# Side-chain preferences of a minibinder for a DUF1905 domain-containing protein

The target was a DUF1905 domain-containing protein from the Bacteroidota/Chlorobiota group.

Target sequence: MATPTGSHRFTAPILRQDYGMKQHYAPIPTDLANDYLAHGIRRIVVTMNGRDVRRAIQSSKDGDRFILLGIPLLREIRAGFGDMVEIIMRPDPEPDLVDLGEEFTAVLELDDEAAERFYAMTPGRQRSLALYVTSAKRTETRIARALELAEKIRTRTLYGDRKKEG

Starting binder sequence: MSVYEQFAKAVGKEKMKKMSPAEIVEALMNFLPLGEIKLGPDETFTEDEKLEFKDKLLELYEDVKEDGVDMTAEEYLAEMIDMFVEE

The two are predicted to dock like this:
Amino acid sequence: MATPTGSHRFTAPILRQDYGMKQHYAPIPTDLANDYLAHGIRRIVVTMNGRDVRRAIQSSKDGDRFILLGIPLLREIRAGFGDMVEIIMRPDPEPDLVDLGEEFTAVLELDDEAAERFYAMTPGRQRSLALYVTSAKRTETRIARALELAEKIRTRTLYGDRKKEG
Amino acid sequence: MSVYEQFAKAVGKEKMKKMSPAEIVEALMNFLPLGEIKLGPDETFTEDEKLEFKDKLLELYEDVKEDGVDMTAEEYLAEMIDMFVEE
């Protein structure tokens, strides 16, 4: 089958793990998810009740494919465990692009050394560091965190950097 | 002592070697002193925000696990906690 380039629509139950962190998830039809993964496509855009979010296709040890559904997303789409939800799924057109938010983007544009080091990190690490900035509710706090984070990147004082030096 | 180091000491290295990555994440999230996590100046976590934070860390943990990063899962979690739990 050719590389997936369009949308697929399916209906899935919202399920929940009954142990550990009790994460909610929606199963993806196996043939659809396996086709994506066979073409190297792990990151997708999904639309649920008019809300677009970016997710990675997750896999269980048994080969089941699913997406994680965070509590804030469930609240926004007014759905919960046991509900059926219509999902529109397509490949993420920019799977390596990390949403840094306006503030961190602007800070990195002004700090070439921090930017060089940051963009050399894997997308996963970039996402985790960006969460520190984007999770703050106030613009003023996001700016302060972006500046703090850029300084730590530039000076190699992140936890991961300090461990390498020891 | 960092929060991650306090957690690791409380659990013990031999016990941690027997834990799956998911078990380590869950134990760390239960250990984490959420009143000390700063989502912003003068902000405290509501119960919903605690669950949201844990969900986001788990999503990122799964992404990092699959991305082939230059960090172990333990290093990644320690870095995240170090950033969010600063004195």
């Amino acid at each position: 089958m050719a590389t997936p380039t369009g949308s697929h629509r399916f209906t899935a139950p919202i399920l929940r793990q009954d142990y550990g962190m009790k994460q909610h998830y929606a199963p993806i039809p196996t043939d659809l998810a396996n086709d994506y993964l066979a073409h190297g496509i792990r990151r997708i855009v999904v639309t649920m009740n008019g809300r677009d979010v970016r997710r990675a296709i997750q896999s269980s040890k048994d080969g089941d494919r699913f997406i994680l559904l965070g509590i804030p997303l469930l609240r926004e789409i007014r759905a919960g465990f046991g509900d059926m939800v219509e999902i529109i799924m397509r490949p993420d057109p920019e799977p390596d692009l990390v949403d840094l938010g306006e503030e961190f983007t602007a800070v990195l544009e002004l700090d070439d050394e921090a930017a060089e080091r940051f963009y050399a990190m894997t997308p996963g690490r970039q996402r985790s560091l960006a969460l520190y900035v984007t999770s703050a509710k106030r613009t003023e706090t996001r700016i302060a965190r972006a500046l703090e984070l850029a300084e730590k990147i530039r000076t190699r004082t992140l936890y991961g950097d300090r461990k390498k030096e020891g | 002592m960092s929060v991650y180091e306090q957690f690791a000491k409380a659990v013990g290295k031999e016990k941690m070697k027997k834990m799956s990555p998911a078990e380590i994440v869950e134990a760390l999230m239960n250990f984490l002193p959420l009143g000390e996590i700063k989502l912003g100046p003068d902000e405290t976590f509501t119960e919903d925000e605690k669950l949201e934070f844990k969900d986001k860390l788990l999503e990122l943990y799964e992404d990092v696990k699959e991305d082939g990063v230059d960090m172990t899962a333990e290093e990644y979690l320690a870095e995240m906690i170090d950033m969010f739990v600063e004195e």

All structures and binding outcomes described here were computational predictions, and none was measured.

## The binder's fourth and fifth helices

The first candidate made two changes in helix 4 of the binder, E to R at position 59 and L to D at position 60. E59 had rested against target L68, and L60 against target R127 and S128. Predicted binding was reduced relative to the starting design, which remained the reference, or best design so far. No reliable pose emerged. An arginine near the target's arginine-rich surface, or the loss of leucine packing, could have been responsible.

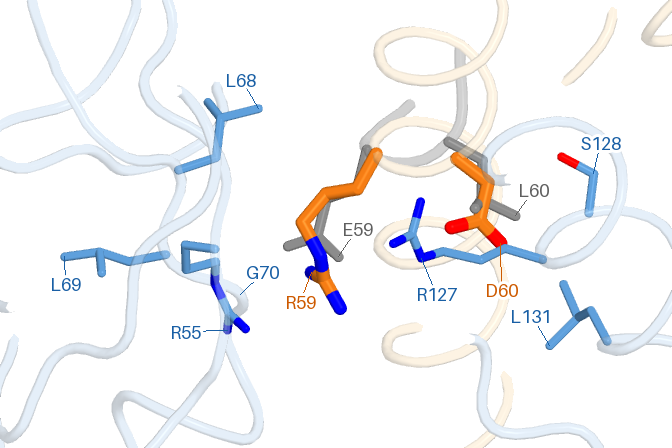
E to R at position 59 and L to D at position 60, near target L68, R127 and S128, with old side chains gray, new ones orange and target residues blue. Dashes in these pictures mark polar contacts in a single prediction; the discussion ignores those that don't recur across predictions.

In helix 5, M to I at position 80 replaced a methionine that touched target S128 and L131. Predicted binding was essentially unchanged, and the reference was kept. Isoleucine retained S128 but no longer reached L131, suggesting that this contact was dispensable.

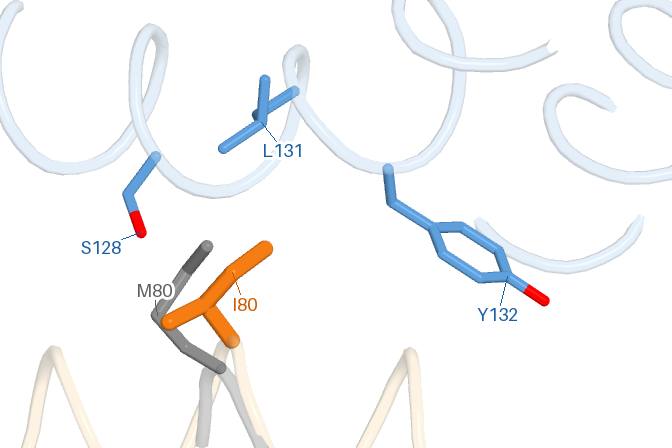
M to I at position 80, with target S128, L131 and Y132.

The next candidate combined E to R at position 62 with D to N at position 67. E62 had lain against target Q58, while D67 hydrogen-bonded to the backbone of target G124. The pair was predicted to weaken binding greatly and was discarded. The complex could not be modelled with confidence, perhaps because both changes made helix 4 less negative opposite a basic surface.

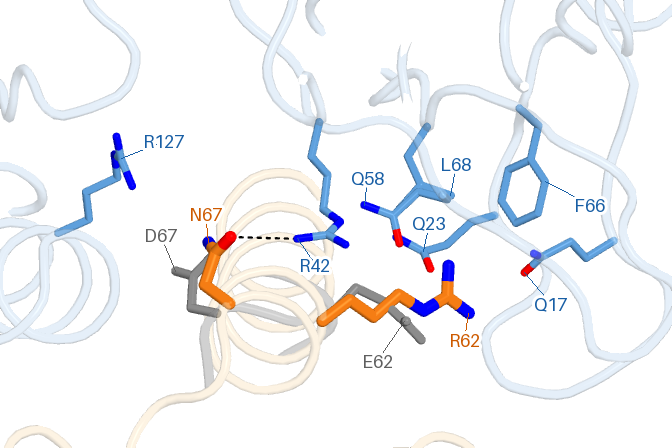
E to R at position 62 and D to N at position 67, with target residues including R42, Q58 and R127.

## Helix 3, the adjoining loop and helix 4

E to Q at position 26, in helix 3, was tested with E to M at position 43, in the following loop. E26 had contacted target G20 and M21, whereas E43 only grazed target K137 and R138. Predicted affinity decreased sharply, and the starting design stayed in place. Without a dependable pose the cause was uncertain, although the binder had again lost negative charge.

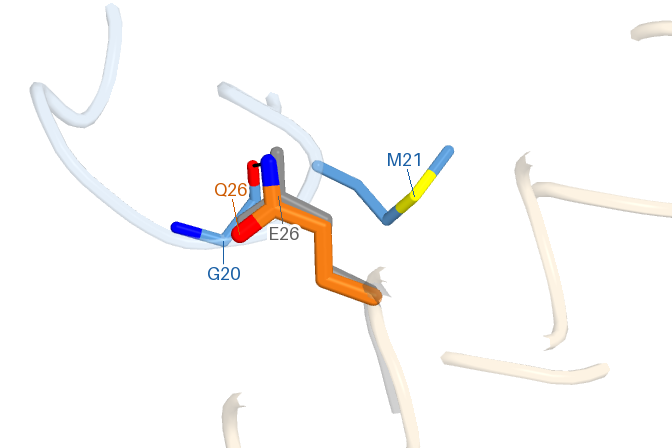
E to Q at position 26, beside target G20 and M21.

Another candidate altered only the loop, with P to I at position 41 and E to Q at position 43. The proline had sat against target T141, and the glutamate at the fringe of target K137 and R138. These changes were predicted to be harmful and were not retained. The binder's placement was uncertain, but removing an acid beside two basic residues offered one possible explanation.

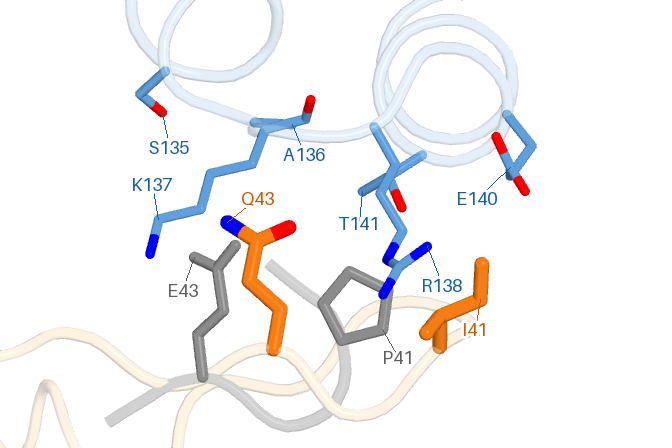
P to I at position 41 and E to Q at position 43, with target K137, R138 and T141.

V to K at position 64 replaced a small hydrophobic residue of helix 4 that lay against target G124. This change alone was predicted to destabilize the complex severely, so the reference stood. No trustworthy pose was obtained. A long, positive side chain was probably ill suited to a close approach to the target backbone beside R125.

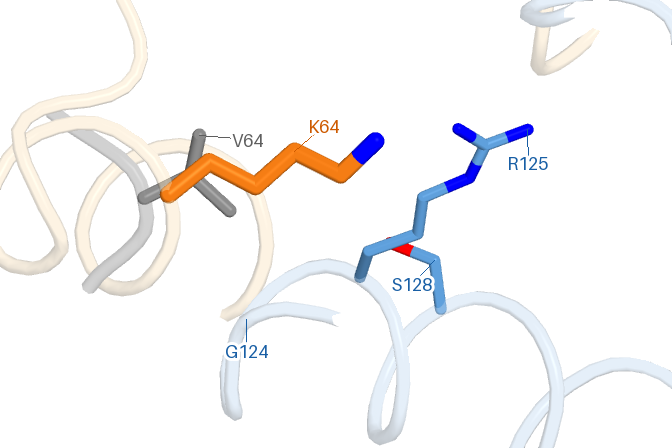
V to K at position 64, with target G124, R125 and S128.

Four changes were then made together: N to M at position 30, L to A at position 34, K to D at position 56 and V to I at position 64. Binder N30 and L34 had no persistent target contacts, K56 touched target L131, and V64 touched target G124. The combination was predicted to strengthen binding greatly and became the reference.

D56 still met L131, I64 only brushed G124, and M30 and A34 made no lasting contact. Elsewhere, salt bridges formed from binder E23 to target K61 and from binder E43 to target R138. Reversing the charge at position 56 may have suited the basic target, but no single change could be credited.

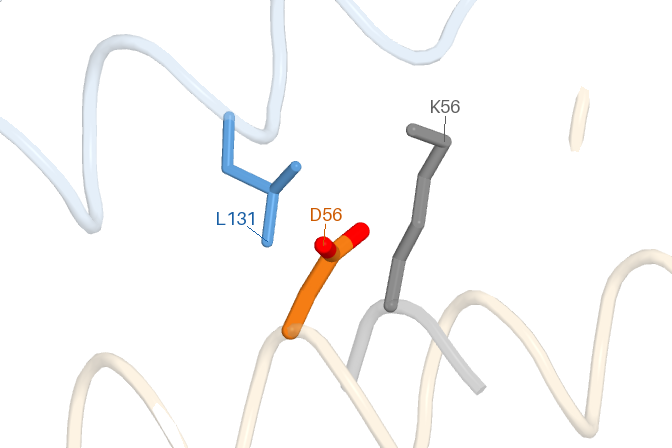
K to D at position 56, beside target L131.

On this background came E to D at position 26, M to L at position 29, L to G at position 39 and E to Q at position 62. E26 had lightly touched target Q17, G20 and M21, while M29, L39 and E62 rested on target M21, K137 and R42, respectively. Predicted binding was much reduced, and all four were dropped.

D26 hydrogen-bonded to the M21 backbone, L29 kept M21, and Q62 kept R42 while hydrogen-bonding to target Q58. G39, however, barely reached the target. Lost packing on K137, a more flexible loop or the missing charge at position 62 may have outweighed the new hydrogen bonds.

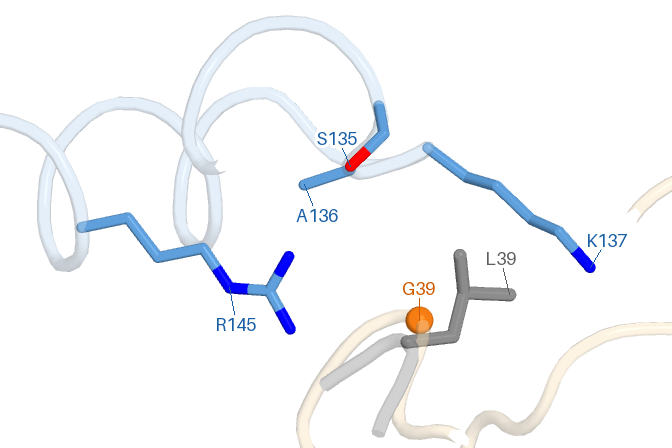
L to G at position 39, with target S135, A136, K137 and R145.

## Acidic residues of helices 3 and 5

E to K at position 26 was paired with E to L at position 79. While E26 made only glancing contacts, E79 formed a salt bridge with target R125, lay against target Y159 and hydrogen-bonded to the backbone of target G160. Predicted affinity decreased steeply, leaving the reference unchanged. The model gave no convincing pose. Leucine could have supplied neither polar interaction, although the charge reversal at position 26 may also have contributed.

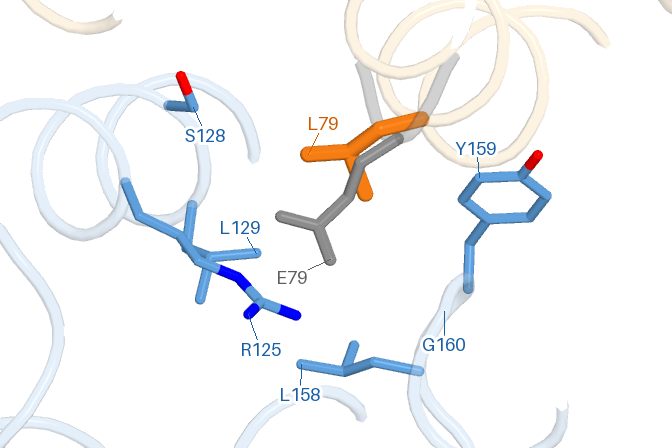
E to L at position 79, with target R125, Y159 and G160.

A more conservative candidate carried E to Q at position 23 and E to Q at position 79, replacing the binder's salt-bridge partners for target K61 and R125. It was predicted to weaken binding and was set aside. Binder Q23 now touched target Y19, and Q79 kept only its contact with Y159. Both salt bridges and the G160 hydrogen bond were gone, suggesting that charge mattered at one or both positions.

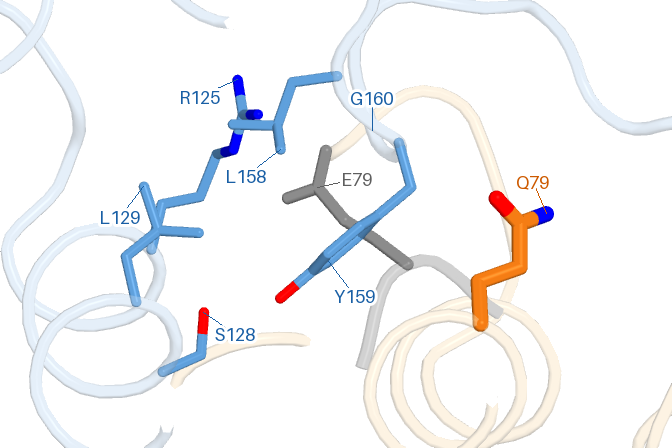
E to Q at position 79, with target R125, Y159 and G160.

## The middle of helix 4 and its surroundings

D to Y at position 55 replaced an aspartate that hydrogen-bonded to target Q23 and touched target L68. The change was predicted to be harmful and was not adopted. Tyrosine spread across target Q23, L68, L69 and G70 and hydrogen-bonded to the backbone of target H24. However, binder L39, L51 and F53 lost their contacts with target K137, Q23 and L131, respectively, so the bulky ring may have displaced its neighbours.

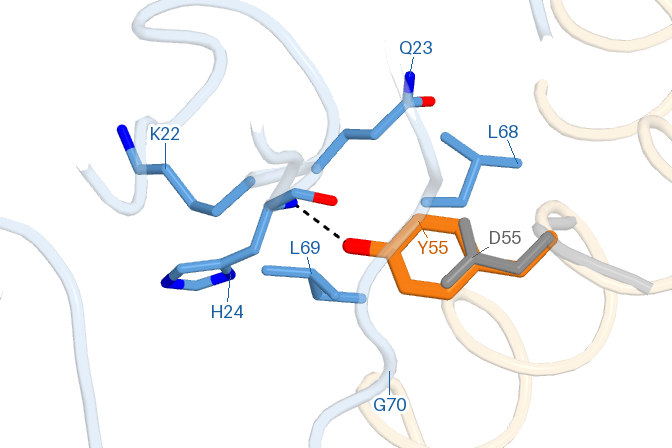
D to Y at position 55, with target Q23, H24 and L68 to G70.

L to H at position 60 revisited the leucine lying against target R127 and S128. Predicted affinity increased, and this candidate became the reference. Histidine kept both contacts and added target L131, while binder M30 settled against target G20 and M21. A flat, polar ring plausibly matched this partly polar patch better than leucine did.

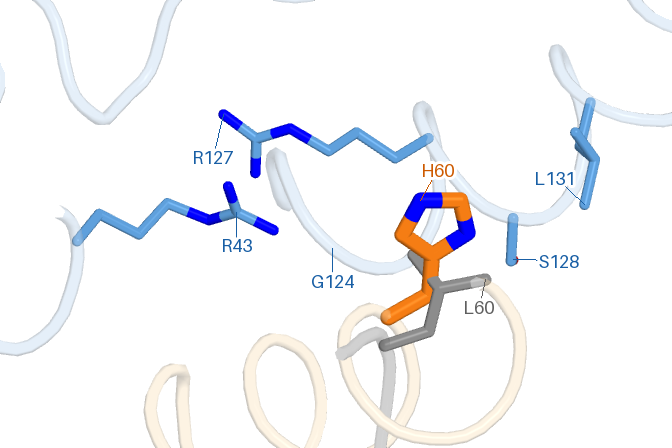
L to H at position 60, with target R127, S128 and L131.

M to L at position 29 was then tested alone, at a helix 3 residue that contacted target M21. Predicted binding was reduced, so methionine was retained. Leucine still touched M21, but neighbouring binder M30 lost target G20. The branched side chain may have fitted this target loop less well, although the contacts explained little.

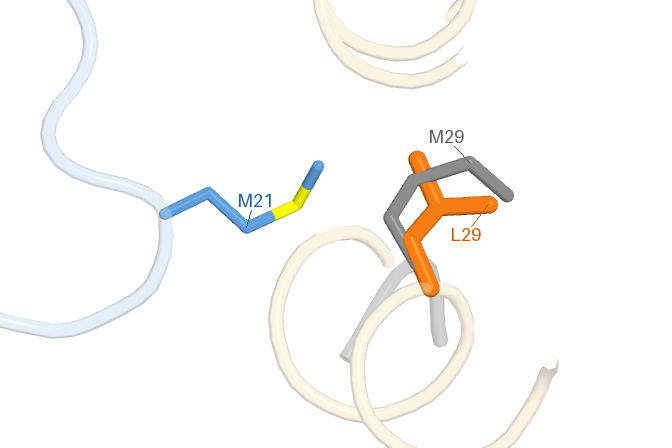
M to L at position 29, beside target M21.

The following candidate joined P to N at position 41 with D to I at position 55. P41 by then only skimmed target T141, and D55 still engaged target Q23 and L68. The pair was predicted to stabilize the complex and was carried forward as the reference.

N41 hydrogen-bonded to T141 and lay against target R138, while I55 packed against Q23 and L68. Binder K54 now supplied a hydrogen bond to Q23, and binder E59 gained one to the backbone of target A56. Isoleucine may have offered hydrophobic contact without tyrosine's bulk, but its contribution could not be separated from that of N41.

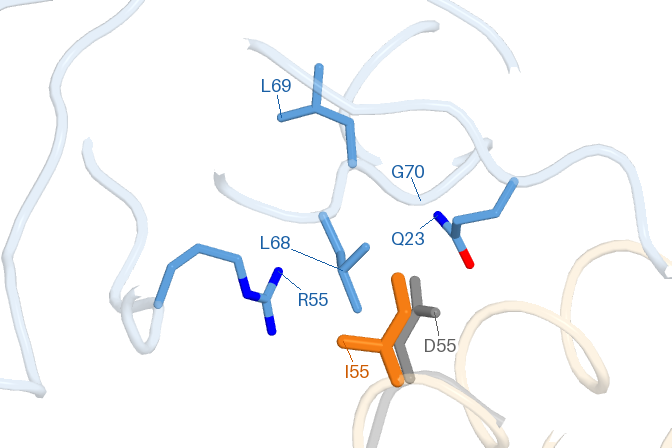
D to I at position 55, with target Q23, R55 and L68 to G70.

## Helices 4 and 5 and the flanking loops

One candidate combined F to I at position 53, D to Q at position 63, E to Q at position 75 and D to I at position 82. F53 had rested on target L131, and D63 formed salt bridges with target R42, R43 and R127. E75 had no regular partner, while D82 paired with target R162 and touched target Y159. The set was predicted to be very harmful and was rejected. No credible pose remained. Stripping acids from the arginines was a likely cause, though the lost aromatic ring may also have mattered.

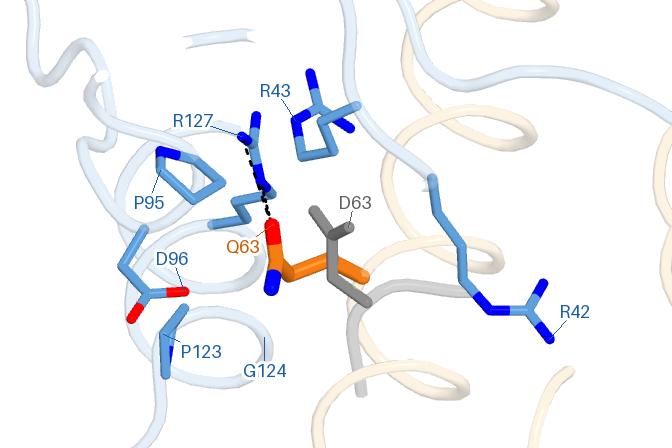
D to Q at position 63, with target R42, R43, G124 and R127.

D to L at position 70 altered a residue between helices 4 and 5 that had no sustained target contact. It was predicted to weaken binding, and the aspartate was kept. Leucine merely grazed target K164, so the contacts did not explain the result. An exposed hydrophobic group or reduced negative charge might have been unfavorable.

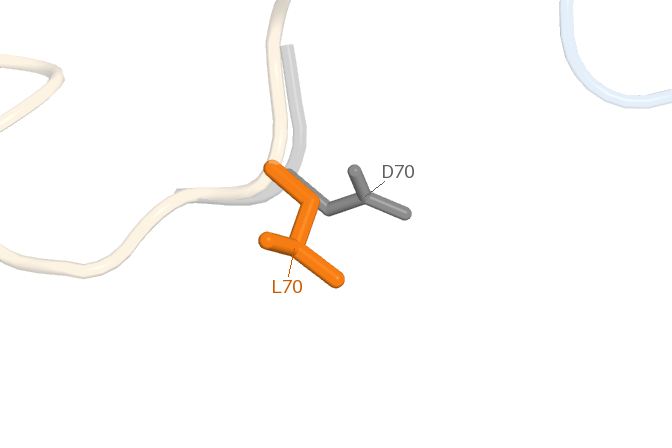
D to L at position 70, with no target residue close enough to be drawn.

L to D at position 39 was combined with I to D at position 55, which restored the starting residue there. L39 had packed against target K137, and I55 against target Q23 and L68. Predicted binding was greatly reduced, and the reference was retained. D39 only brushed target T141 and R145, and D55 scarcely reached target Q23 and G70. Binder M30 also lost target G20 and M21. Added negative charge apparently could not make up for lost hydrophobic packing.

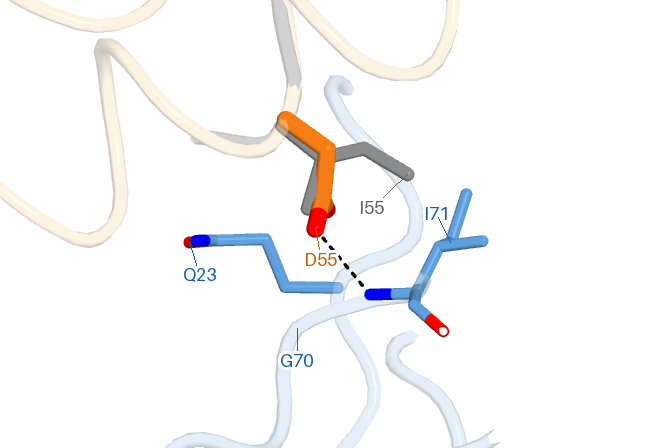
I to D at position 55, with the old binder laid onto the new pose and target Q23, G70 and I71 drawn.

## The interface as a whole

The best design was the reference established by N41 and I55, which also carried M30, A34, D56, H60 and I64. Its interface was modelled with confidence, and its predicted binding was far stronger than that of the starting design.

Final binder sequence: MSVYEQFAKAVGKEKMKKMSPAEIVEALMMFLPAGEIKLGNDETFTEDEKLEFKIDLLEHYEDIKEDGVDMTAEEYLAEMIDMFVEE

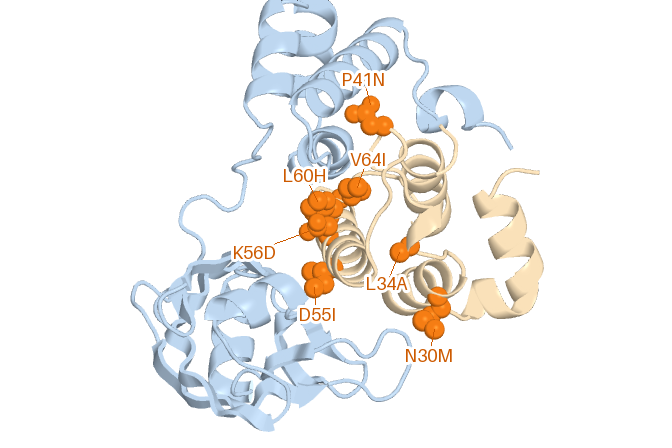
The final complex, with the target pale blue, the binder pale orange and side chains that differ from the start as orange spheres.

The predictions favored acidic side chains facing the target's basic residues. Binder E59, E62, D63 and E66 served the cluster of target R42, R43, R55 and R127. Binder E79 and D82 paired with target R125 and R162, and binder E43, D48 and E49 with target R138, R75 and K137. Most evidence for these acids came from contacts and combined changes, leaving their individual importance uncertain.

Between the charges, the predictions favored hydrophobic packing: binder M29 and M30 on target M21, L39 on target K137, I55 on target Q23 and L68, and F53, M83 and F84 around target L131 and Y132. Histidine was preferred to leucine at position 60, asparagine at position 41 offered a hydrogen bond to target T141, and position 80 tolerated methionine or isoleucine.

The clearest choices to avoid, each predicted to be harmful on its own, were lysine at position 64, tyrosine at position 55 and leucine at position 29 or 70. Combined changes also argued against neutralizing or reversing the acids that faced basic residues, and against giving up the leucine at position 39.